Side-chain substitutions in a minibinder for a VRR-NUC protein

The target is a VRR-NUC domain-containing protein from Bacteroidota, possibly just one domain of it.

Target sequence: MKNNPSEIQLQASVFQKLWNEYPETRYSFFAVPNGGTRNPIEAMQLKASGLVPGVADTILLWNGKAYAAEFKTLKGKLRDAQIKFREQCERQNIPYVVIRTEEQFWEWILPIIDQRNQISA

Starting minibinder: MKISEETRQELISLTGKLLKLLKEFPDANPSLIDQSEKTLKALKANKNAYKAVQALAYMLAYGDEEYDDEIFELSDKIENIQEELEIEYAASQ

In silico complex, binder last:
């Protein structure tokens, strides 16, 4: 679950810029709801509805492929559930990245969405 | 479902440490403290322990509070044990 304000701020900043400056990515790049709760009844309901602890903060669906991105502070550590999710991504050959700065986000996503490199259908 | 004695003792130790740290933590979630107390009591009495551990682990997994590394480490251990208990339960069906 995403609990750190600076992680939330980084994620929000890059999402807004991507949405505004790269409209072709709209509906392909999105946050995974975290659902955060303070009571046990809601926690059981979230689990029952399919929220999985540790799932990446965002997903990019692009050219028939999925990419997972986790946002962390510079010193933030992956919780065990996040490590388990990363391991599943590895087993499924889904790229998984940890993003700690805006520069890292752009270095990661721009080569993926650069239309000069896309294979045309 | 009955939890093995070894696992029950481990959960007692982990939950006790978690509860102590939560009571010392500024602005810790009162509902989490309450569930930790209930779970520790259930574990010690060896009664309804599986359900109590499940409730605690789900609150830990889906909570949005920012705690320190020591609390998160205990949380991860309790969550991992609860996941293993779910596997054992499913296998016993």
């Amino acid at each position: 679950m995403k609990n750190n304000p600076s992680e939330i701020q980084l994620q929000a900043s890059v999402f807004q810029k991507l949405w505004n400056e790269y409209p072709e990515t709209r509906y392909s790049f999105f946050a995974v709801p975290n659902g955060g709760t303070r009571n046990p009844i809601e926690a059981m309901q979230l689990k029952a509805s399919g929220l999985v602890p540790g799932v990446a903060d965002t997903i990019l669906l692009w050219n028939g492929k999925a990419y997972a991105a986790e946002f962390k502070t510079l010193k933030g550590k992956l919780r065990d559930a996040q490590i388990k999710f990363r391991e599943q991504c590895e087993r499924q050959n889904i790229p998984y990245v940890v993003i700690r700065t805006e520069e890292q986000f752009w270095e990661w996503i721009l080569p993926i969405i650069d239309q000069r490199n896309q294979i045309s259908a | 479902m009955k939890i093995s004695e070894e696992t029950r003792q481990e959960l007692i130790s982990l939950t006790g440490k978690l509860l102590k740290l939560l009571k010392e933590f500024p602005d810790a979630n009162p509902s989490l403290i309450d569930q930790s107390e209930k779970t520790l009591k259930a574990l010690k009495a060896n009664k309804n322990a599986y359900k109590a551990v499940q409730a605690l682990a789900y609150m830990l997994a889906y909570g949005d509070e920012e705690y320190d590394d020591e609390i998160f480490e205990l949380s991860d251990k309790i969550e991992n044990i609860q996941e293993e208990l779910e596997i054992e339960y499913a296998a016993s069906q």

All structures and binding effects here come from computation, not from experiment.

Where does the binder variant p.Ala55Val with p.Glu79Gln belong: stronger, weaker or unchanged?

Result: Essentially unchanged in predicted binding, so the starting design remains the running best. In the binder's helix 3, alanine grazes target Met44, and the larger valine only grazes Met44 and Pro40, though binder Gln54 now rests against Met44. In helix 4, neutral glutamine gives up the salt bridge to target Arg79. Either these changes offset each other or neither matters much.

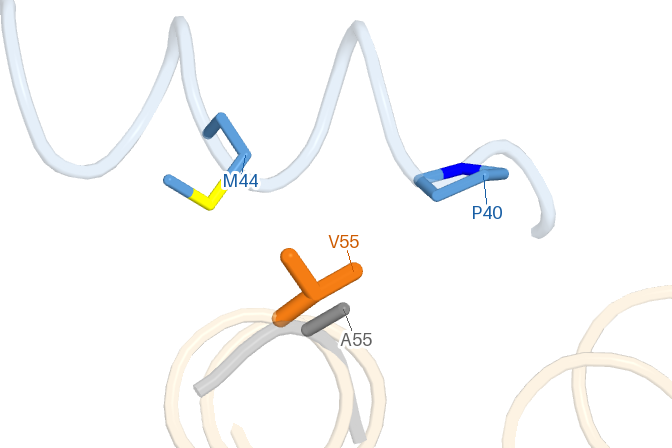
The p.Ala55Val site beside target Pro40 and Met44, with the old side chain gray, the new one orange and target residues blue. Each close-up shows one of several predicted models, with close polar atoms joined by dashes; a bond that most other predictions lack is treated as absent in the text.

Should we expect p.Phe72Asn to boost binding?

Result: Yes, a boost is predicted, and this variant becomes the running best. Phenylalanine in helix 4 simply lies against target Arg79. Asparagine keeps that contact and adds a hydrogen bond, so its small amide plausibly suits the charged neighbor better. Elsewhere, binder Asp64 and Asp69 gain salt bridges to target Arg38 and Lys77, while binder Met59 leaves target Asn39.

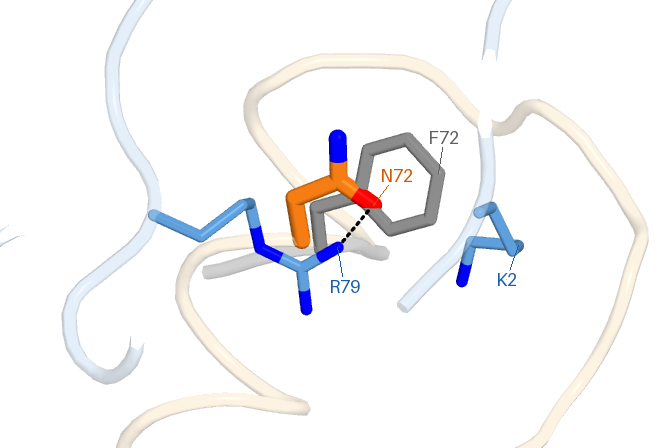
The p.Phe72Asn site with target Lys2 and Arg79.

Gain, loss or no change from p.Asp69Glu with p.Asn72Tyr?

Result: A predicted loss, and the pair is dropped. Both positions are in helix 4. Glutamate keeps the charge but loses the salt bridge to target Lys77. Tyrosine, like the original phenylalanine, rests on target Arg79 without a hydrogen bond. Either missing polar contact could be responsible.

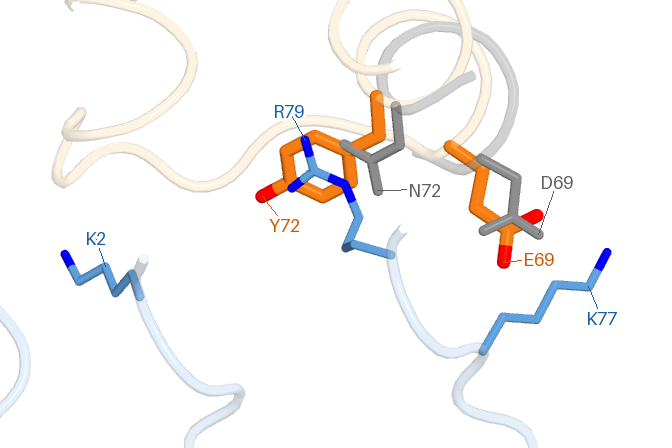
The p.Asp69Glu and p.Asn72Tyr sites with target Lys2, Lys77 and Arg79.

Does p.Ser31Asn with p.Tyr62Trp make a stronger binder, a weaker one or neither?

Result: A weaker binder in the model, so neither is kept. Asn31 in helix 2 adds a hydrogen bond to the backbone of target Arg38. In helix 3, Tyr62 nestles among target Ala43, Leu46, Lys47, Leu51 and Pro53, hydrogen-bonding to the Leu51 backbone. Tryptophan picks up target Gly35, Gly36 and Val52 but loses that bond, along with Ala43 and Leu46. The bulkier ring may fit less well, although it is not tested alone.

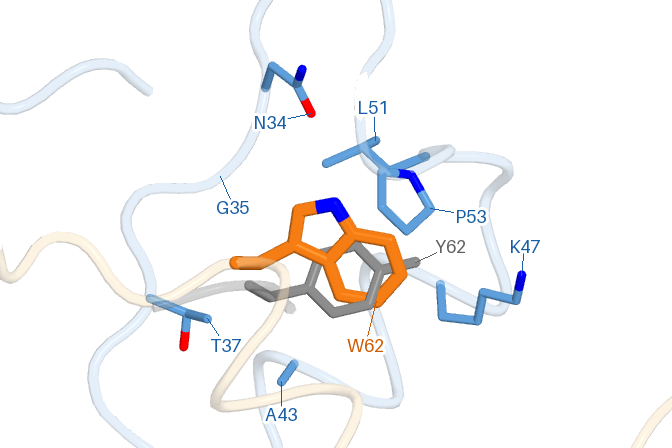
The p.Tyr62Trp site with surrounding target residues, including Ala43, Lys47, Leu51 and Pro53.

Is p.Asp27Glu likely to improve binding?

Result: No, expect about the same binding, and the running best stands. Neither residue makes a lasting target contact from this binder loop, so a longer side chain with the same charge seems to matter little.

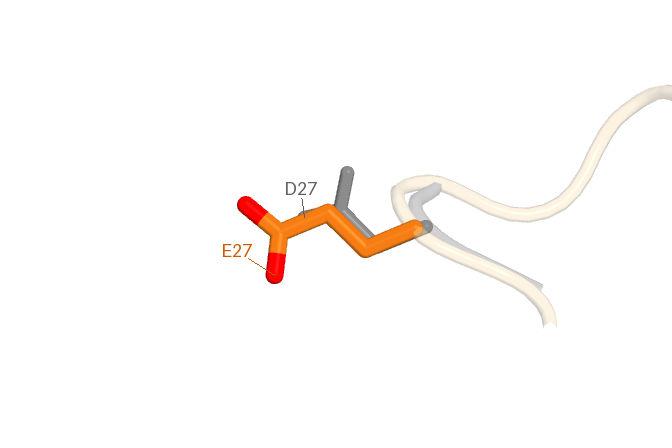
The p.Asp27Glu site, with no target residue near enough to draw.

Do p.Gly63Tyr and p.Ser75Asp bring a gain, a loss or no change?

Result: A computed loss, and both are set aside. Loop residue Gly63 lies close to target Met1, Gly36 and Thr37. Tyrosine forms a backbone hydrogen bond with Met1 and leans on target Lys2, while position 75 in helix 4 still only brushes target Arg79. Despite new backbone bonds elsewhere, binder Asn29 and Glu65 stop packing against target Arg38, and binder Asp64 loses its salt bridge there. Making room for the ring may disturb the loop.

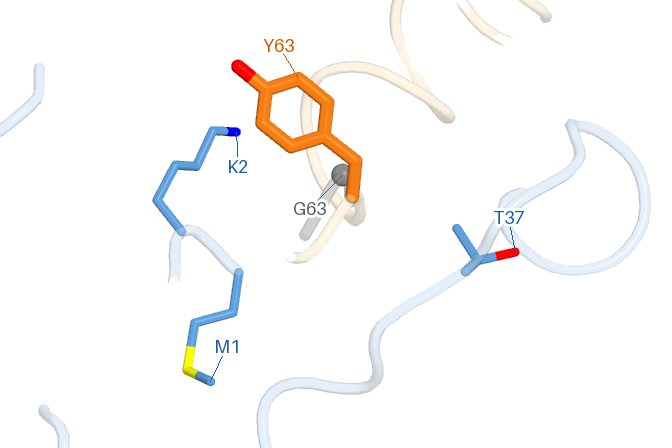
The p.Gly63Tyr site with target Met1, Lys2 and Thr37.

Stronger, weaker or unchanged: which describes p.Tyr58Glu with p.Asp64Asn?

Result: Stronger by prediction, and the pair joins p.Phe72Asn in the running best. Glutamate in helix 3 preserves tyrosine's packing against target Met44 and Lys47 and adds a salt bridge to the lysine. In the loop, Asn64 gives up the bridge to target Arg38, but adds contact with target Thr37 to that with Gly36, and its backbone bonds to target Asn3. Binder Ser31 also settles against target Pro40. Either substitution could supply the benefit.

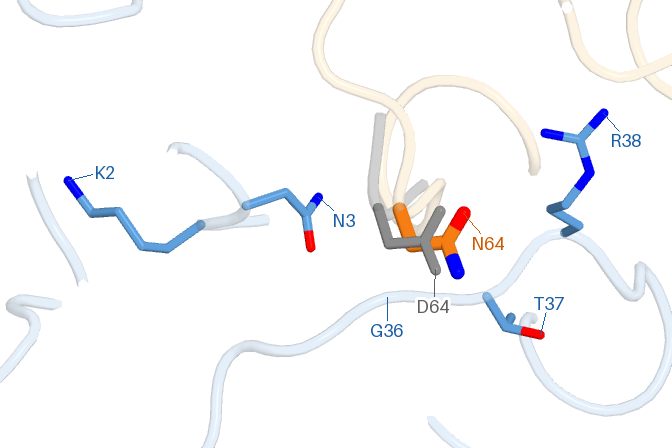
The p.Asp64Asn site with target Lys2, Asn3, Gly36, Thr37 and Arg38.

Should we expect tighter binding from p.Asn64Pro with p.Glu65Asp?

Result: Yes, tighter binding is expected, and both enter the running best. Proline, which has no backbone hydrogen to donate, loses the bond to target Asn3 but lies against Gly36, Thr37 and Arg38. Position 65 leaves Arg38 to pair its backbone with target Met1 and touch Lys2, and binder Glu66 takes over the Arg38 salt bridge. Proline may stiffen the loop in a useful shape, but the credit cannot be divided.

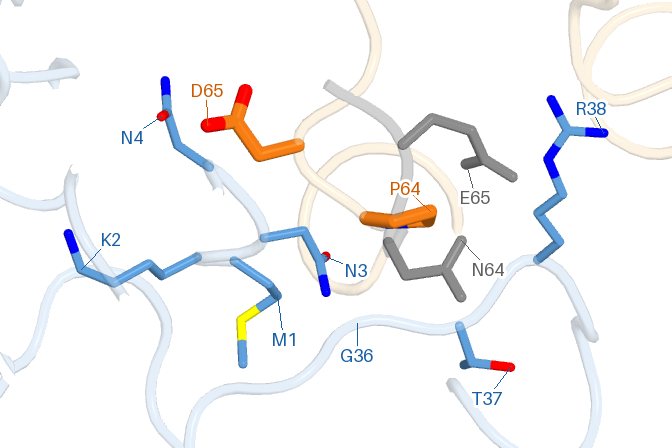
The p.Asn64Pro and p.Glu65Asp sites with target Met1 to Asn4 and Gly36 to Arg38.

Is p.Ala28Ser with p.Gly63Val a gain, a loss or neither?

Result: A large predicted loss, and the variant is discarded. Both loop positions lose their light touch on the target. Binder Asp27 and Asn29 also let go of target Arg38, though binder Asp65 finds target Arg79. Branched valine may not tolerate a backbone shape that glycine allows, but the serine could contribute too.

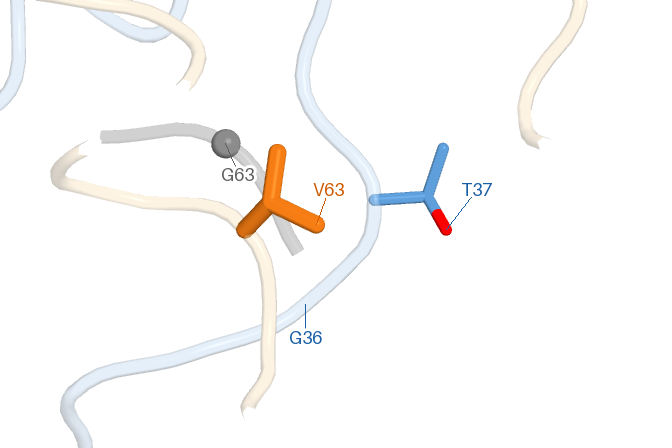
The p.Gly63Val site with target Gly36 and Thr37.

How would you class p.Ala61Glu with p.Gly63Ile: stronger, weaker or unchanged?

Result: Far weaker in the prediction, so the running best holds. Ala61 in helix 3 skims target Met1 and Pro53, and both substitutions add bulk where small residues sit near the target. Crowding is plausible, but the variant has no reliable placement from which to read contacts.

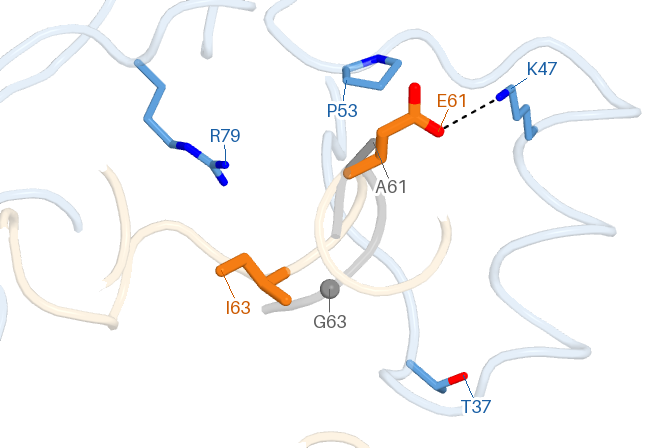
The p.Ala61Glu and p.Gly63Ile sites with target Thr37, Lys47, Pro53 and Arg79.

Would you expect p.Asp76His to strengthen binding?

Result: No, expect a steep decline, and aspartate stays. From helix 4, it forms a salt bridge with target Arg79 and a hydrogen bond to the backbone of target Asp80, despite the latter's like charge. Histidine merely rests on Arg79. Binder Asn72 also stops packing on that arginine, and binder Asn80 loses its bond to target Lys84. The aspartate's polar contacts appear to be worth much more than any repulsion costs.

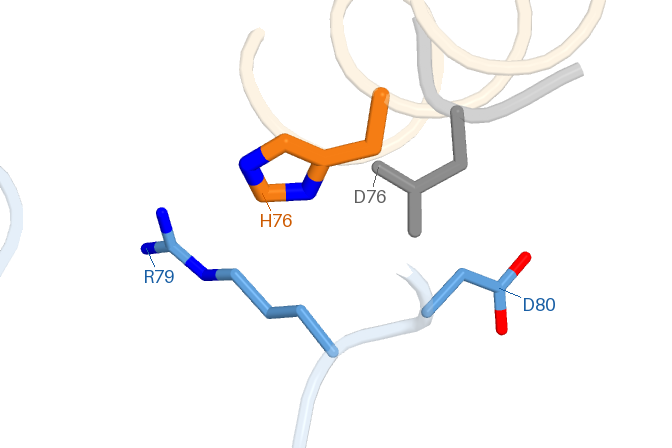
The p.Asp76His site with target Arg79 and Asp80.

Gain, loss or no change from p.Ser31Trp with p.Tyr62Glu?

Result: A heavy computed loss, and neither is carried forward. No trustworthy binding arrangement emerges, so explanations are tentative. Tryptophan may be too large beside target Pro40, while glutamate puts a charge where tyrosine's ring meets mostly nonpolar surface.

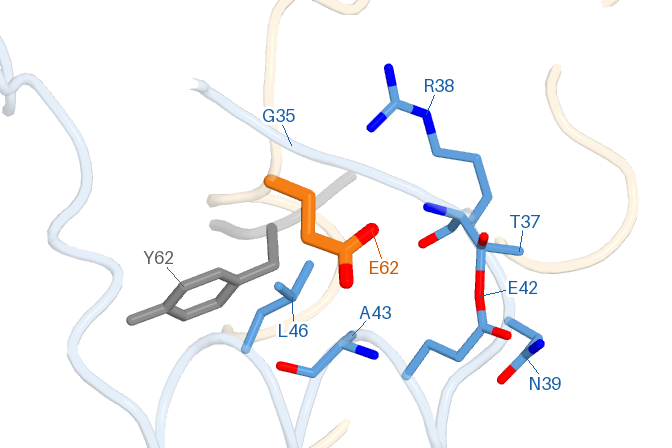
The p.Tyr62Glu site with nearby target residues, including Thr37, Arg38, Glu42, Ala43 and Leu46.

Is the variant with p.Asn29Asp and p.Met59Asp stronger, weaker or about the same?

Result: Much weaker as modelled, and it is dropped. Loop residue 29 still touches target Arg38 but loses its hydrogen bond to that backbone, perhaps because aspartate lacks asparagine's donor group. In helix 3, short, charged Asp59 only grazes target Pro40, where methionine packs well, and binder Glu58 comes away from target Met44. Both substitutions may hurt.

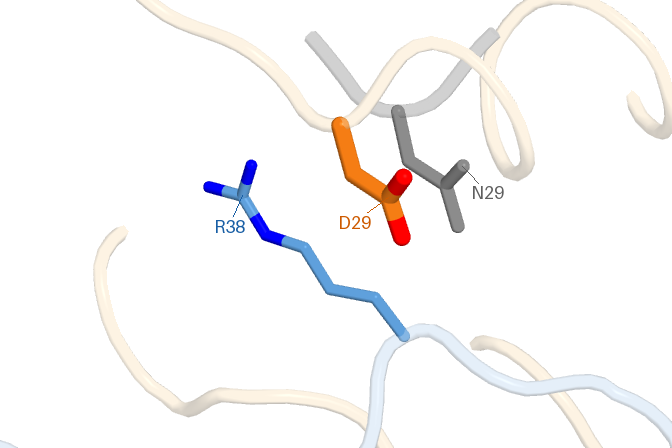
The p.Asn29Asp site with target Arg38.

Should p.Asn29His with p.Ser31Asn boost binding?

Result: No, a decline is predicted, leaving the running best in place. Histidine also touches target Arg38 without bonding to its backbone, although it can donate a hydrogen bond, so asparagine's geometry may matter too. Asn31 gives up serine's contact with target Pro40. Binder Asp27 loses its backbone bond to Arg38, and binder Pro64 slips off target Thr37.

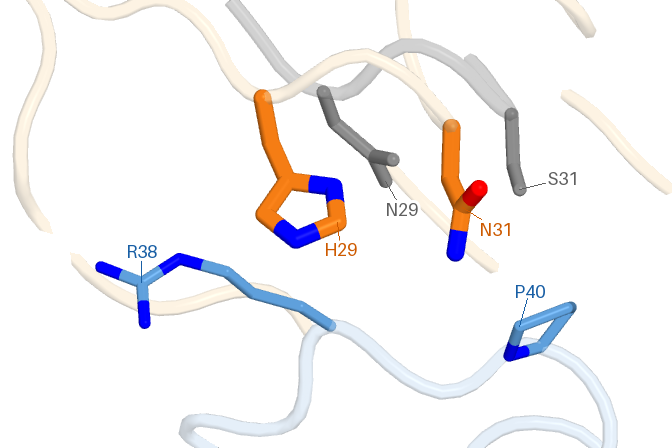
The p.Asn29His and p.Ser31Asn sites with target Arg38 and Pro40.

Does p.Tyr62Asn give a gain, a loss or no change?

Result: A large predicted loss, so tyrosine remains. Asparagine touches target Thr37 and Leu51 and bonds to the backbones of Gly36 and Ala43, but no longer reaches Leu46, Lys47 or Pro53. Binder Asp27 and Asn29 release target Arg38 as well. This lone substitution isolates position 62, and suggests that new polar contacts cannot replace the ring's packing.

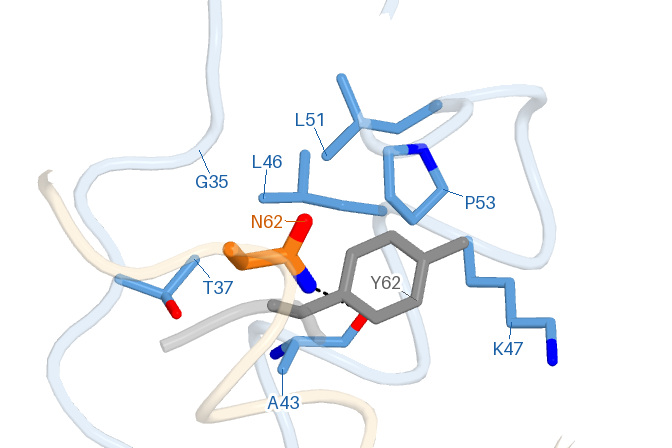
The p.Tyr62Asn site with nearby target residues, including Ala43, Leu46, Lys47, Leu51 and Pro53.

Where does p.Tyr62Gln with p.Asp65Ser fall: stronger, weaker or unchanged?

Result: Far weaker by computation, and neither is adopted. The binder shifts on the target. Glutamine bonds to target Arg38 and the Ala43 backbone and still touches Leu46 and Leu51, but loses Lys47 and Pro53. Ser65 abandons target Met1 and Lys2, only brushing Glu7 and Lys72. Losing both attachments may explain the shift.

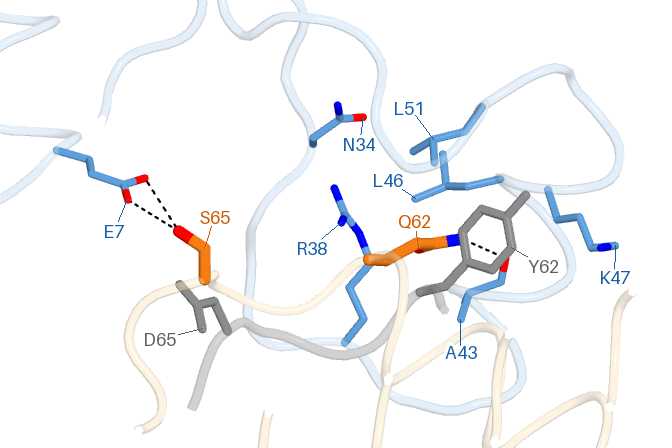
The p.Tyr62Gln and p.Asp65Ser sites with target residues including Glu7, Arg38, Ala43, Leu46 and Leu51.

Can we expect better binding from p.Tyr62Glu with p.Glu83Lys?

Result: No, expect a sharp decline, and the running best is unchanged. Glutamate again replaces the ring, while lysine in helix 4 reverses the charge that pairs with target Lys84. Both look unfavorable, but the complex is too uncertain for contacts to settle the cause.

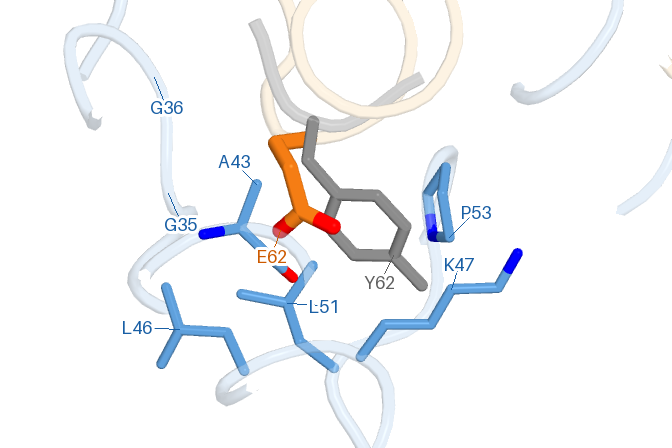
The p.Tyr62Glu site with nearby target residues, including Ala43, Leu46, Lys47, Leu51 and Pro53.

The best design overall carries p.Tyr58Glu, p.Asp64Pro (by way of asparagine), p.Glu65Asp and p.Phe72Asn. It is predicted to bind far better than the starting design, with a confidently modelled interface.

Final minibinder: MKISEETRQELISLTGKLLKLLKEFPDANPSLIDQSEKTLKALKANKNAYKAVQALAEMLAYGPDEYDDEINELSDKIENIQEELEIEYAASQ

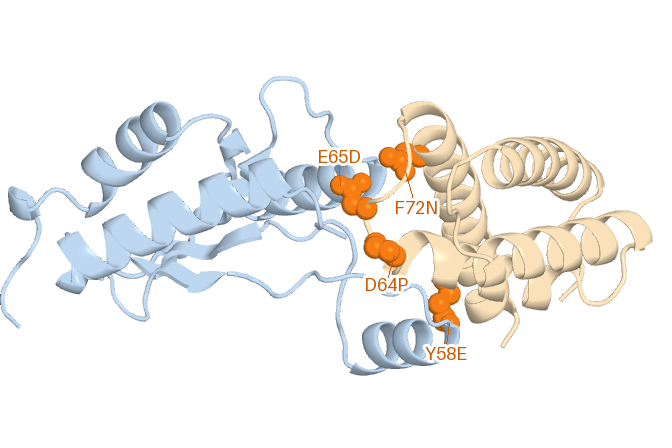
The final complex, with the target pale blue, the binder pale orange and side chains that differ from the start as orange spheres.

For this target, the predictions favor a nonpolar anchor with well-placed polar contacts around it. Binder Tyr62 is that anchor, setting its ring among target Ala43, Leu46, Lys47, Leu51 and Pro53 and bonding to the Leu51 backbone. Binder Met59 adds packing on target Pro40. Around target Arg38, the favored binder residues are Asn29 for its hydrogen bond, small Ser31, and a loop of Gly63, Pro64, Asp65 and Glu66, though the evidence for these comes from paired substitutions or contacts alone.

The target's basic residues appear to want acidic or amide partners. Its Arg79 pairs with binder Asn72 and Asp76, its Lys47 with binder Glu58 and Glu86, and its Lys84 with binder Asn80 and Glu83.

The predictions argue against replacing binder Tyr62 or Asp76 and against an aromatic ring at position 72. More tentatively, they discourage bulk at positions 31 and 63, charge at 59 and substitutions that cost Asn29 its hydrogen bond.